Substitutions in a minibinder for a TetR/AcrR family regulator

The target is a TetR/AcrR family transcriptional regulator from Bacillaceae.

Target sequence: MHNHNIQKKKPGRPKMTNDSNITRDQILQTASFLFMTYGYEGVSMEQVADASNVTKASVYYYFKNKATLFTIAVSSMFRRIKIQTDKLLNSSNGLKHRLYEVTFEHLIRPHIDFETLLQEASLSLTEEHIQEIRTAENEVHQALENIFKQAMENGEIVVKNPLLLAHAFSTVTMIRNKKELIIELGGPEKTAQALVDLFWVGIGPK

Starting binder: MRRVYEKVVKGPKTEEEFKELVKELLELSNDEFLEIYIELLKRDPKKIPEAFEEAFDLKLMRMYFGGFN

The two are predicted to dock like this:
Amino acid sequence: MHNHNIQKKKPGRPKMTNDSNITRDQILQTASFLFMTYGYEGVSMEQVADASNVTKASVYYYFKNKATLFTIAVSSMFRRIKIQTDKLLNSSNGLKHRLYEVTFEHLIRPHIDFETLLQEASLSLTEEHIQEIRTAENEVHQALENIFKQAMENGEIVVKNPLLLAHAFSTVTMIRNKKELIIELGGPEKTAQALVDLFWVGIGPK
Amino acid sequence: MRRVYEKVVKGPKTEEEFKELVKELLELSNDEFLEIYIELLKRDPKKIPEAFEEAFDLKLMRMYFGGFN
């Protein structure tokens, strides 16, 4: 009575996609990871091709140049991050715990941040490239704003301005840049807990 | 690293194994994670295992909120 039929992936909903869309998305996913890891100048079209297991010609076929590849890859990355942010922040865990998890992750990997990456890349980008990236980034922040709005409606928090709260929370996590303070507070776990506790005094139920 | 790669290819048998595998993948450095990704693409670019896909998006989320790596 244990014969689980672990077999081939079940047929899912039919897709309208074809192999060229799959290849394009692989290149974008690969490129976003490379740019976020090594920076704009640290990544070439050839490196993207090699890591994606495609030819350099294929990368150029889909994305004319590095600036265009970067713009689309980073914008696509933000849309994927939005989906994951929604999943994480709609989990069964209480909001306070979910905020702790996000804050902790923010503190344990204080490296070159996205603003530094975008600054480096901006020397090669048009205003339209930058605006497209910022629009996609804003969708992630709107997702966070929506979570705070839902928490207000559910009575989990008492603050009435979810947009302000989302920006304030993002700003507070800039403590990641204060490494000596984090050490003094007892490390990133204790610092994340202290930050969320402080925030929760102002927003949590009374 | 090689052990985590083989777990990804084999695939988890339960939801608990899935969650543990995602956690293990997230604890890898960005370089180690990328090495596994490159090998998976060489193996079969159309069949990236679900646990790795989940971890990939979570890695990108961590990198954005926590900086690079």
């Amino acid at each position: 009575m244990h014969n689980h039929n672990i077999q081939k992936k079940k047929p899912g909903r039919p897709k309208m996609t074809n192999d060229s869309n799959i290849t394009r998305d692989q290149i974008l996913q690969t490129a976003s990871f490379l740019f976020m890891t090594y920076g704009y100048e640290g990544v070439s079209m050839e490196q993207v091709a090699d890591a994606s297991n495609v030819t350099k010609a294929s990368v150029y076929y889909y994305f004319k140049n590095k600036a265009t590849l970067f713009t689309i890859a980073v914008s696509s990355m933000f849309r994927r991050i939005k989906i994951q942010t929604d999943k994480l922040l709609n989990s069964s865990n209480g909001l306070k715990h979910r905020l702790y998890e996000v804050t902790f992750e923010h503190l344990i990997r204080p490296h070159i941040d996205f603003e530094t990456l975008l600054q480096e890349a901006s020397l090669s980008l048009t205003e339209e490239h930058i605006q497209e990236i910022r629009t996609a980034e804003n969708e992630v922040h709107q997702a966070l704003e929506n979570i705070f709005k839902q928490a207000m409606e559910n009575g989990e928090i008492v603050v009435k301005n979810p947009l302000l709260l989302a920006h304030a929370f993002s700003t507070v996590t800039m403590i990641r840049n204060k490494k000596e303070l984090i050490i003094e507070l007892g490390g990133p776990e204790k610092t994340a807990q202290a930050l969320v506790d402080l925030f929760w005094v102002g927003i949590g139920p009374k | 690293m090689r052990r985590v790669y083989e777990k990804v290819v084999k695939g988890p048998k339960t939801e608990e194994e899935f969650k543990e595998l995602v956690k293990e993948l997230l604890e890898l450095s960005n370089d180690e994670f990328l090495e596994i990704y490159i090998e998976l693409l060489k193996r079969d670019p159309k069949k990236i295992p679900e646990a790795f896909e989940e971890a990939f998006d979570l890695k990108l989320m961590r990198m954005y909120f926590g900086g690079f790596n």

All structures and effects on binding here are computational predictions, not measurements.

Candidate 1. What does Y37N/M61A do to the starting binder? Its Tyr37 packs against and hydrogen-bonds to target Thr30, while Met61 rests on target Ile81, Gln84, Thr85 and Leu88.

Result: The pair is computed to be favorable and becomes the working design. Asn37 retains the hydrogen bond, and Ala61 touches only Ile81. Neither large side chain seems necessary, but lost contacts do not explain the gain, and neither substitution can be credited alone.

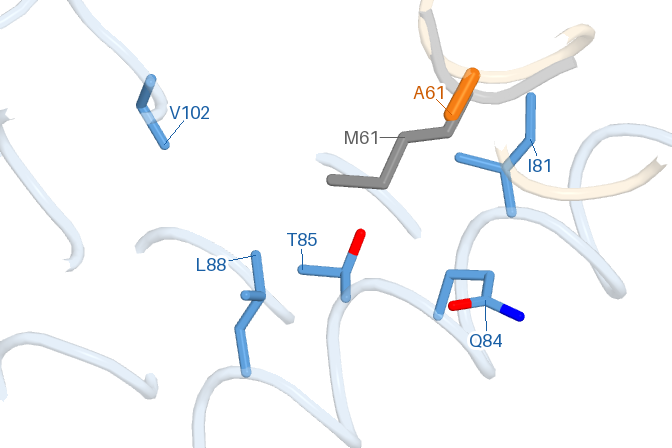
M61A near target Ile81, Gln84, Thr85 and Leu88, with the old side chain gray, the new one orange and target residues blue. In every panel, a dashed line is a polar contact in that particular model; the text follows the consensus of the predictions, so the two can differ.

Candidate 2. How does L60M fare? Leu60, in binder helix 4, lies against target Ser32, Phe33 and Met77.

Result: Predicted binding is essentially unchanged, so leucine stays. Met60 keeps those partners and adds target Met36, while binder Met63 loses target Phe33 and Thr37. A flexible hydrophobic chain of similar size appears to be an even trade.

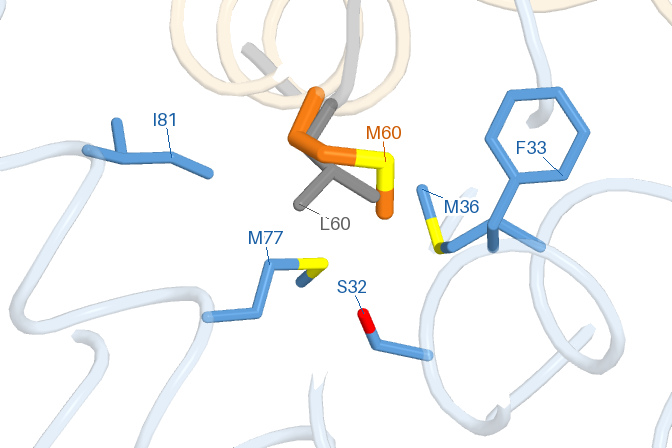
L60M beside target Ser32, Phe33, Met36 and Met77.

Candidate 3. What happens with M63I? Binder Met63, further along that helix, contacts target Phe33, Met36 and Thr37.

Result: This candidate ranks worse and is dropped. The binder shifts, with Ile63 touching target Met36 and His111 but no longer Phe33 or Thr37. A shorter, branched side chain probably cannot follow the surface as methionine does.

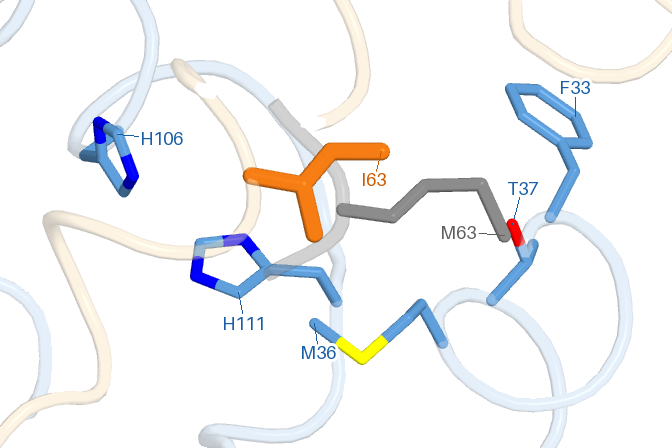
M63I among target Phe33, Met36, Thr37 and His111.

Candidate 4. What is the effect of D57N/L60A? Binder Asp57 forms a salt bridge with target Arg80 and also touches Gln84; Leu60 sits on target Ser32, Phe33 and Met77.

Result: The pair is expected to reduce affinity sharply and is not kept. The binder repositions, Asn57 offers Arg80 a neutral hydrogen bond, and Ala60 hardly reaches the target. Losing the charge pair, the hydrophobic filling or both could be responsible.

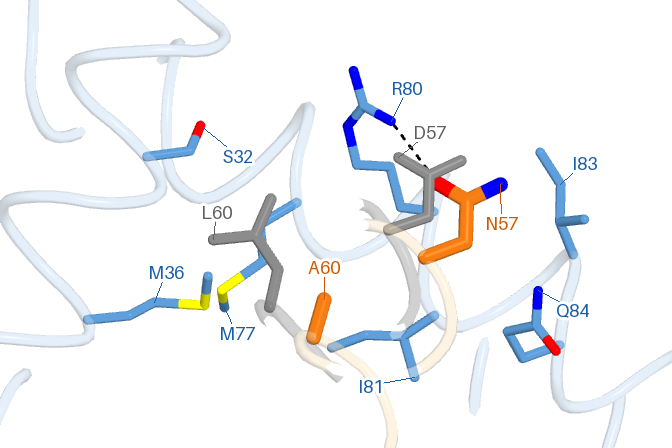
D57N/L60A near target Met77, Arg80, Ile81 and Gln84.

Candidate 5. How does K42S/E53H/G67S compare? Binder Lys42 grazes target Asn53, Glu53 has no stable partner, and the backbone of loop residue Gly67 hydrogen-bonds to that of target Pro110.

Result: It ranks far worse, leaving the working design as it was. Ser42 and His53 make only glancing contacts. In a shifted binding position, Ser67 lies against target Asp113 and Phe114, hydrogen-bonding to the latter's backbone. The loop may need glycine's flexibility, though that substitution is not isolated.

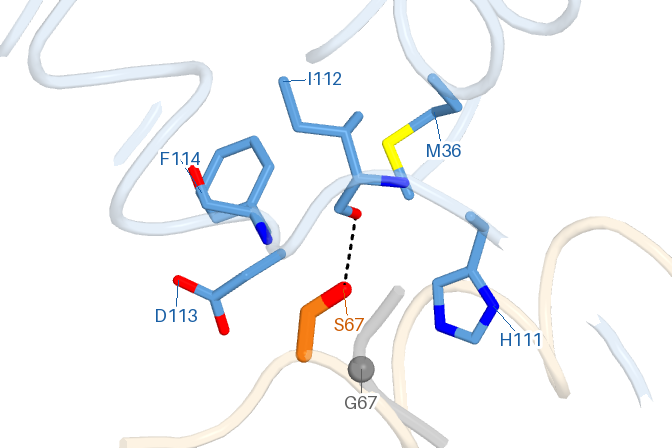
G67S near target Asp113 and Phe114, with the old binder overlaid on the new pose.

Candidate 6. What about K42N? Lys42, in binder helix 3, only brushes target Asn53.

Result: The substitution is predicted to impair binding, and lysine remains. Asn42 gains a hydrogen bond to Asn53, so the contacts do not explain the decline. Asparagine's poor helix-forming tendency might contribute.

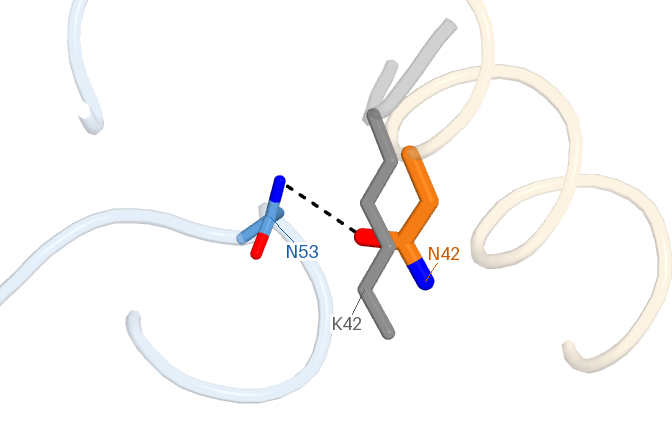
K42N next to target Asn53.

Candidate 7. What does Y64L do? Binder Tyr64 nestles against target Phe78, Ile81, Phe114 and Glu137, and hydrogen-bonds to Glu137 and His141.

Result: A large loss of affinity is expected, so tyrosine stays. Leu64 still finds hydrophobic partners, now including target Met36 and Met77, but the hydrogen bonds disappear and the binder moves. This pocket apparently suits a ring that spans its nonpolar walls and presents a hydroxyl to the polar residues.

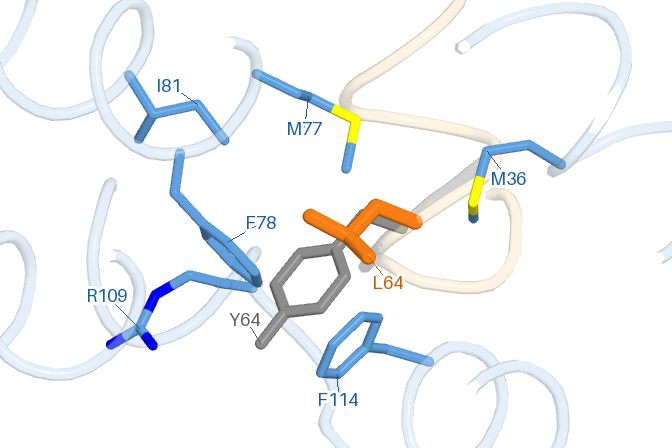
Y64L among target Met77, Phe78, Ile81 and Phe114, with the old binder superimposed on the new pose.

Candidate 8. How does L34F fare? Leu34, in binder helix 3, meets target Phe33 and Leu34.

Result: The change is computed to be unfavorable and is set aside. Phe34 additionally reaches target Thr30 and Ala51, but binder Asn30 loses target Thr37, and binder Asn37 loses its hydrogen bond to target Thr30. The larger ring may unsettle its neighbors.

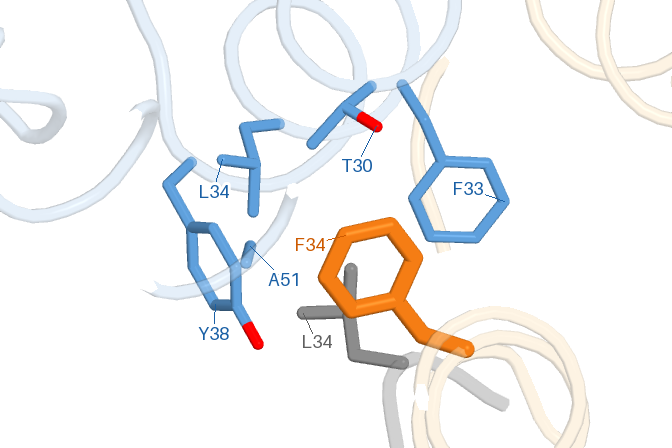
L34F beside target Thr30, Phe33, Leu34 and Ala51.

Candidate 9. What follows from E53Q? Glu53, in binder helix 4, makes no lasting contact with the target.

Result: E53Q is predicted to improve binding and joins the working design. Gln53 hydrogen-bonds to target Gln29. An amide can both donate and accept hydrogen bonds, which may make it a better partner for glutamine than a carboxylate is.

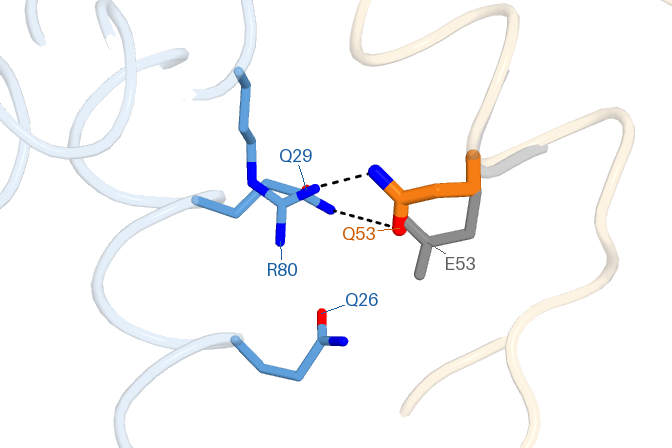
E53Q near target Gln26, Gln29 and Arg80.

Candidate 10. What does N69I change? Asn69, at the binder's C-terminus, has no consistent target partner.

Result: The candidate ranks better and becomes the working design. Ile69 settles against target Thr85, and neighboring binder Phe68 gains contacts with target Leu95, Arg98 and Val102. A hydrophobic end residue may help the tail lie against this largely nonpolar surface.

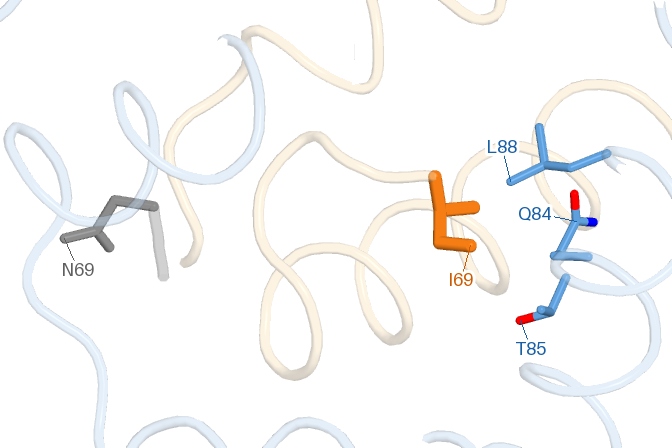
N69I near target Gln84, Thr85 and Leu88, with the old binder laid over the new pose.

Candidate 11. What happens with L34F/A61R/G67I? Binder Leu34 contacts target Phe33 and Leu34, Ala61 touches target Ile81, and Gly67 now skims target Glu101, Val102 and Glu105.

Result: The combination is computed to be strongly unfavorable and is discarded. No reliable binding arrangement emerges, so new contacts cannot be read. All three substitutions add bulk, making crowding plausible, but only L34F has ranked worse on its own.

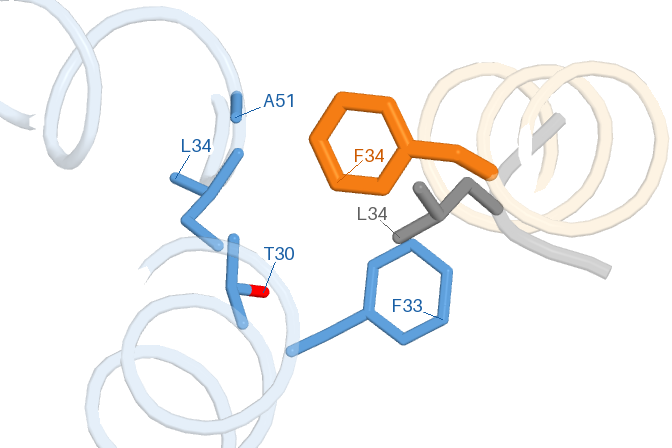
L34F with target Thr30, Phe33, Leu34 and Ala51.

Candidate 12. How does L60F compare? In the working design, binder Leu60 rests on target Phe33 and Met77.

Result: L60F is predicted to impair binding severely, and leucine is retained. Phe60 keeps both partners and extends to target Gln29, Ser32 and Ile81. Since methionine was tolerated, the rigid, bulky ring is the likely problem: touching more residues need not mean fitting better.

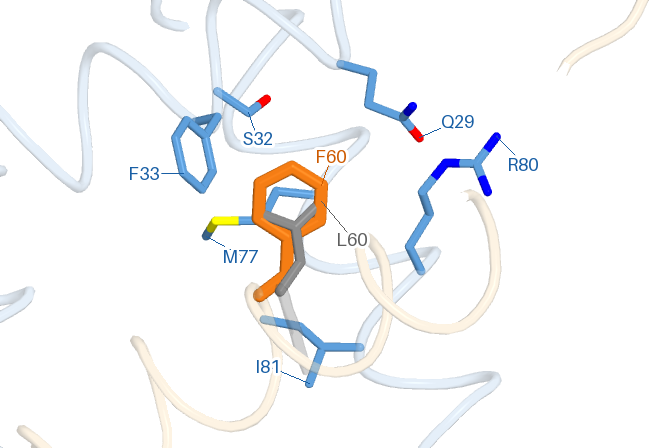
L60F among target Gln29, Ser32, Phe33, Met77 and Ile81.

Candidate 13. What is the effect of N37M/P45G/K46D? Binder Asn37 hydrogen-bonds to target Thr30. In the following loop, Pro45 lightly touches target Ile22 and Gln26, and Lys46 grazes Thr23.

Result: It ranks about the same and is not carried forward. The binder shifts, Met37 lies against target Thr30 and Phe33, Gly45 has no regular partner, and Asp46 just reaches Gln26. Nonpolar packing may replace the hydrogen bond at position 37, although opposing effects could be canceling.

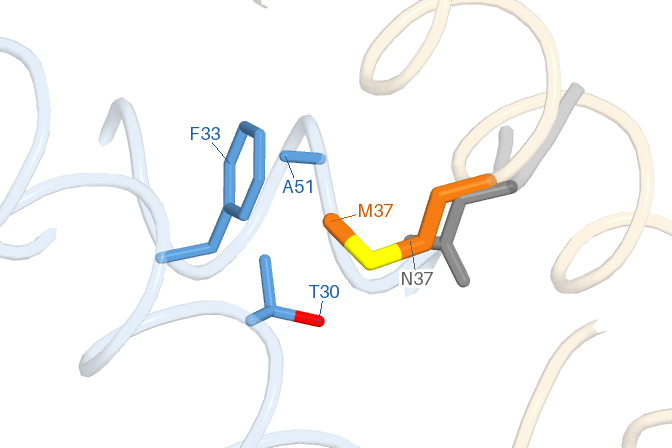
N37M near target Thr30, Phe33 and Ala51.

Candidate 14. What does L58N/K59L/R62E do? In binder helix 4, Leu58 touches target Gln84, Lys59 touches target Phe33, and Arg62 currently has no persistent contact.

Result: The trio is expected to enhance affinity and enters the working design. Asn58 hydrogen-bonds to Gln84, and Leu59 lies against Phe33 and target Arg109. Glu62 forms a salt bridge with Arg109 and a backbone hydrogen bond to target His106, though it sits near the like-charged target Glu105. Binder Leu28 and Asn30 also gain hydrogen bonds to Arg109. Removing positive charges and adding a negative one plausibly suits this arginine, but the individual contributions are unresolved.

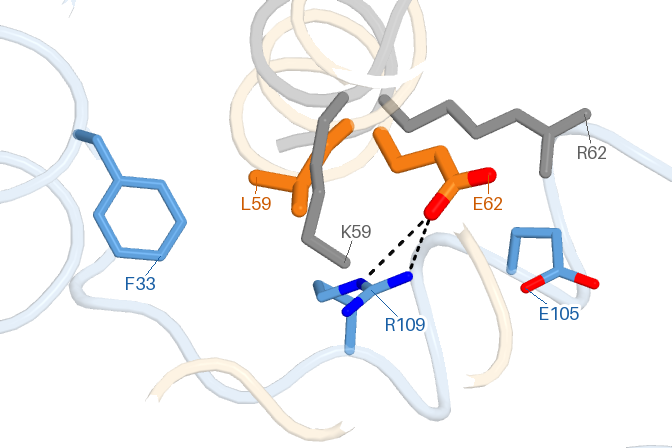
R62E and K59L beside target Phe33, Glu105 and Arg109.

Candidate 15. How does L34F/K46H/L60I fare? Binder Leu34 meets target Phe33 and Leu34, Lys46 now forms a salt bridge with target Asp19, and Leu60 contacts target Ser32, Phe33, Met77 and Ile81.

Result: This set ranks worse and is not adopted. Phe34 again spreads to target Thr30 and Ala51, while binder Asp31 and Asn37 lose their hydrogen bonds to target Tyr38 and Thr30. His46 touches Asp19 without a salt bridge, and Ile60 loses Ser32. The decline echoes L34F alone, so the cost of the other substitutions is uncertain.

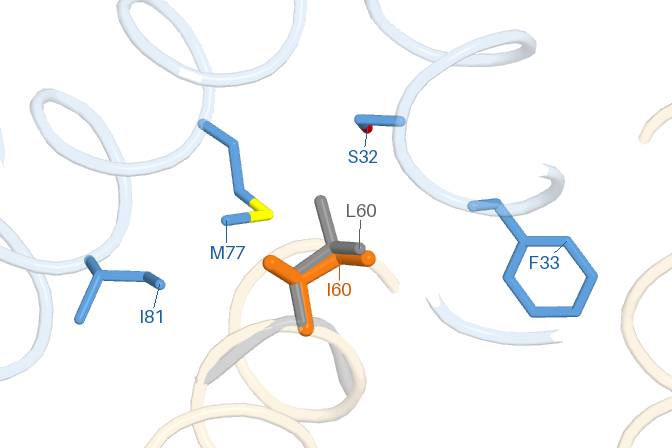
L60I against target Ser32, Phe33, Met77 and Ile81.

The best design overall is candidate 14, which carries Y37N/E53Q/L58N/K59L/M61A/R62E/N69I. It ranks far better than the starting binder, and its interface is predicted with confidence.

Final binder: MRRVYEKVVKGPKTEEEFKELVKELLELSNDEFLEINIELLKRDPKKIPEAFQEAFDNLLAEMYFGGFI

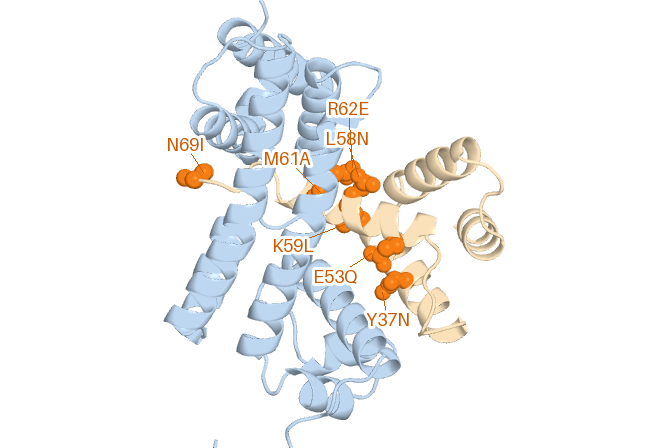
The whole final complex, with the target pale blue, the binder pale orange and side chains that differ from the start as orange spheres.

For this target, the predictions favor well-fitted hydrophobic side chains around its Phe33 and Met77: leucine at binder position 34, leucine or methionine at 60, and methionine at 63. They favor tyrosine at binder position 64, where it packs against target Phe78, Ile81 and Phe114 and hydrogen-bonds to Glu137 and His141. A hydrophobic residue at 69 is also preferred, although its contact with target Thr85 does not persist in the final model.

Around this core, the predictions favor binder Gln53 facing target Gln29. With support only from combined substitutions, they also favor binder Asp57 opposite target Arg80, Asn37 with Ala61, a flexible Gly67, and Asn58, Leu59 and Glu62 along the surface bearing target Gln84 and Arg109. They argue against phenylalanine at binder positions 34 and 60, isoleucine at 63, leucine at 64 and asparagine at 42, and against assuming that an extra contact makes a better design.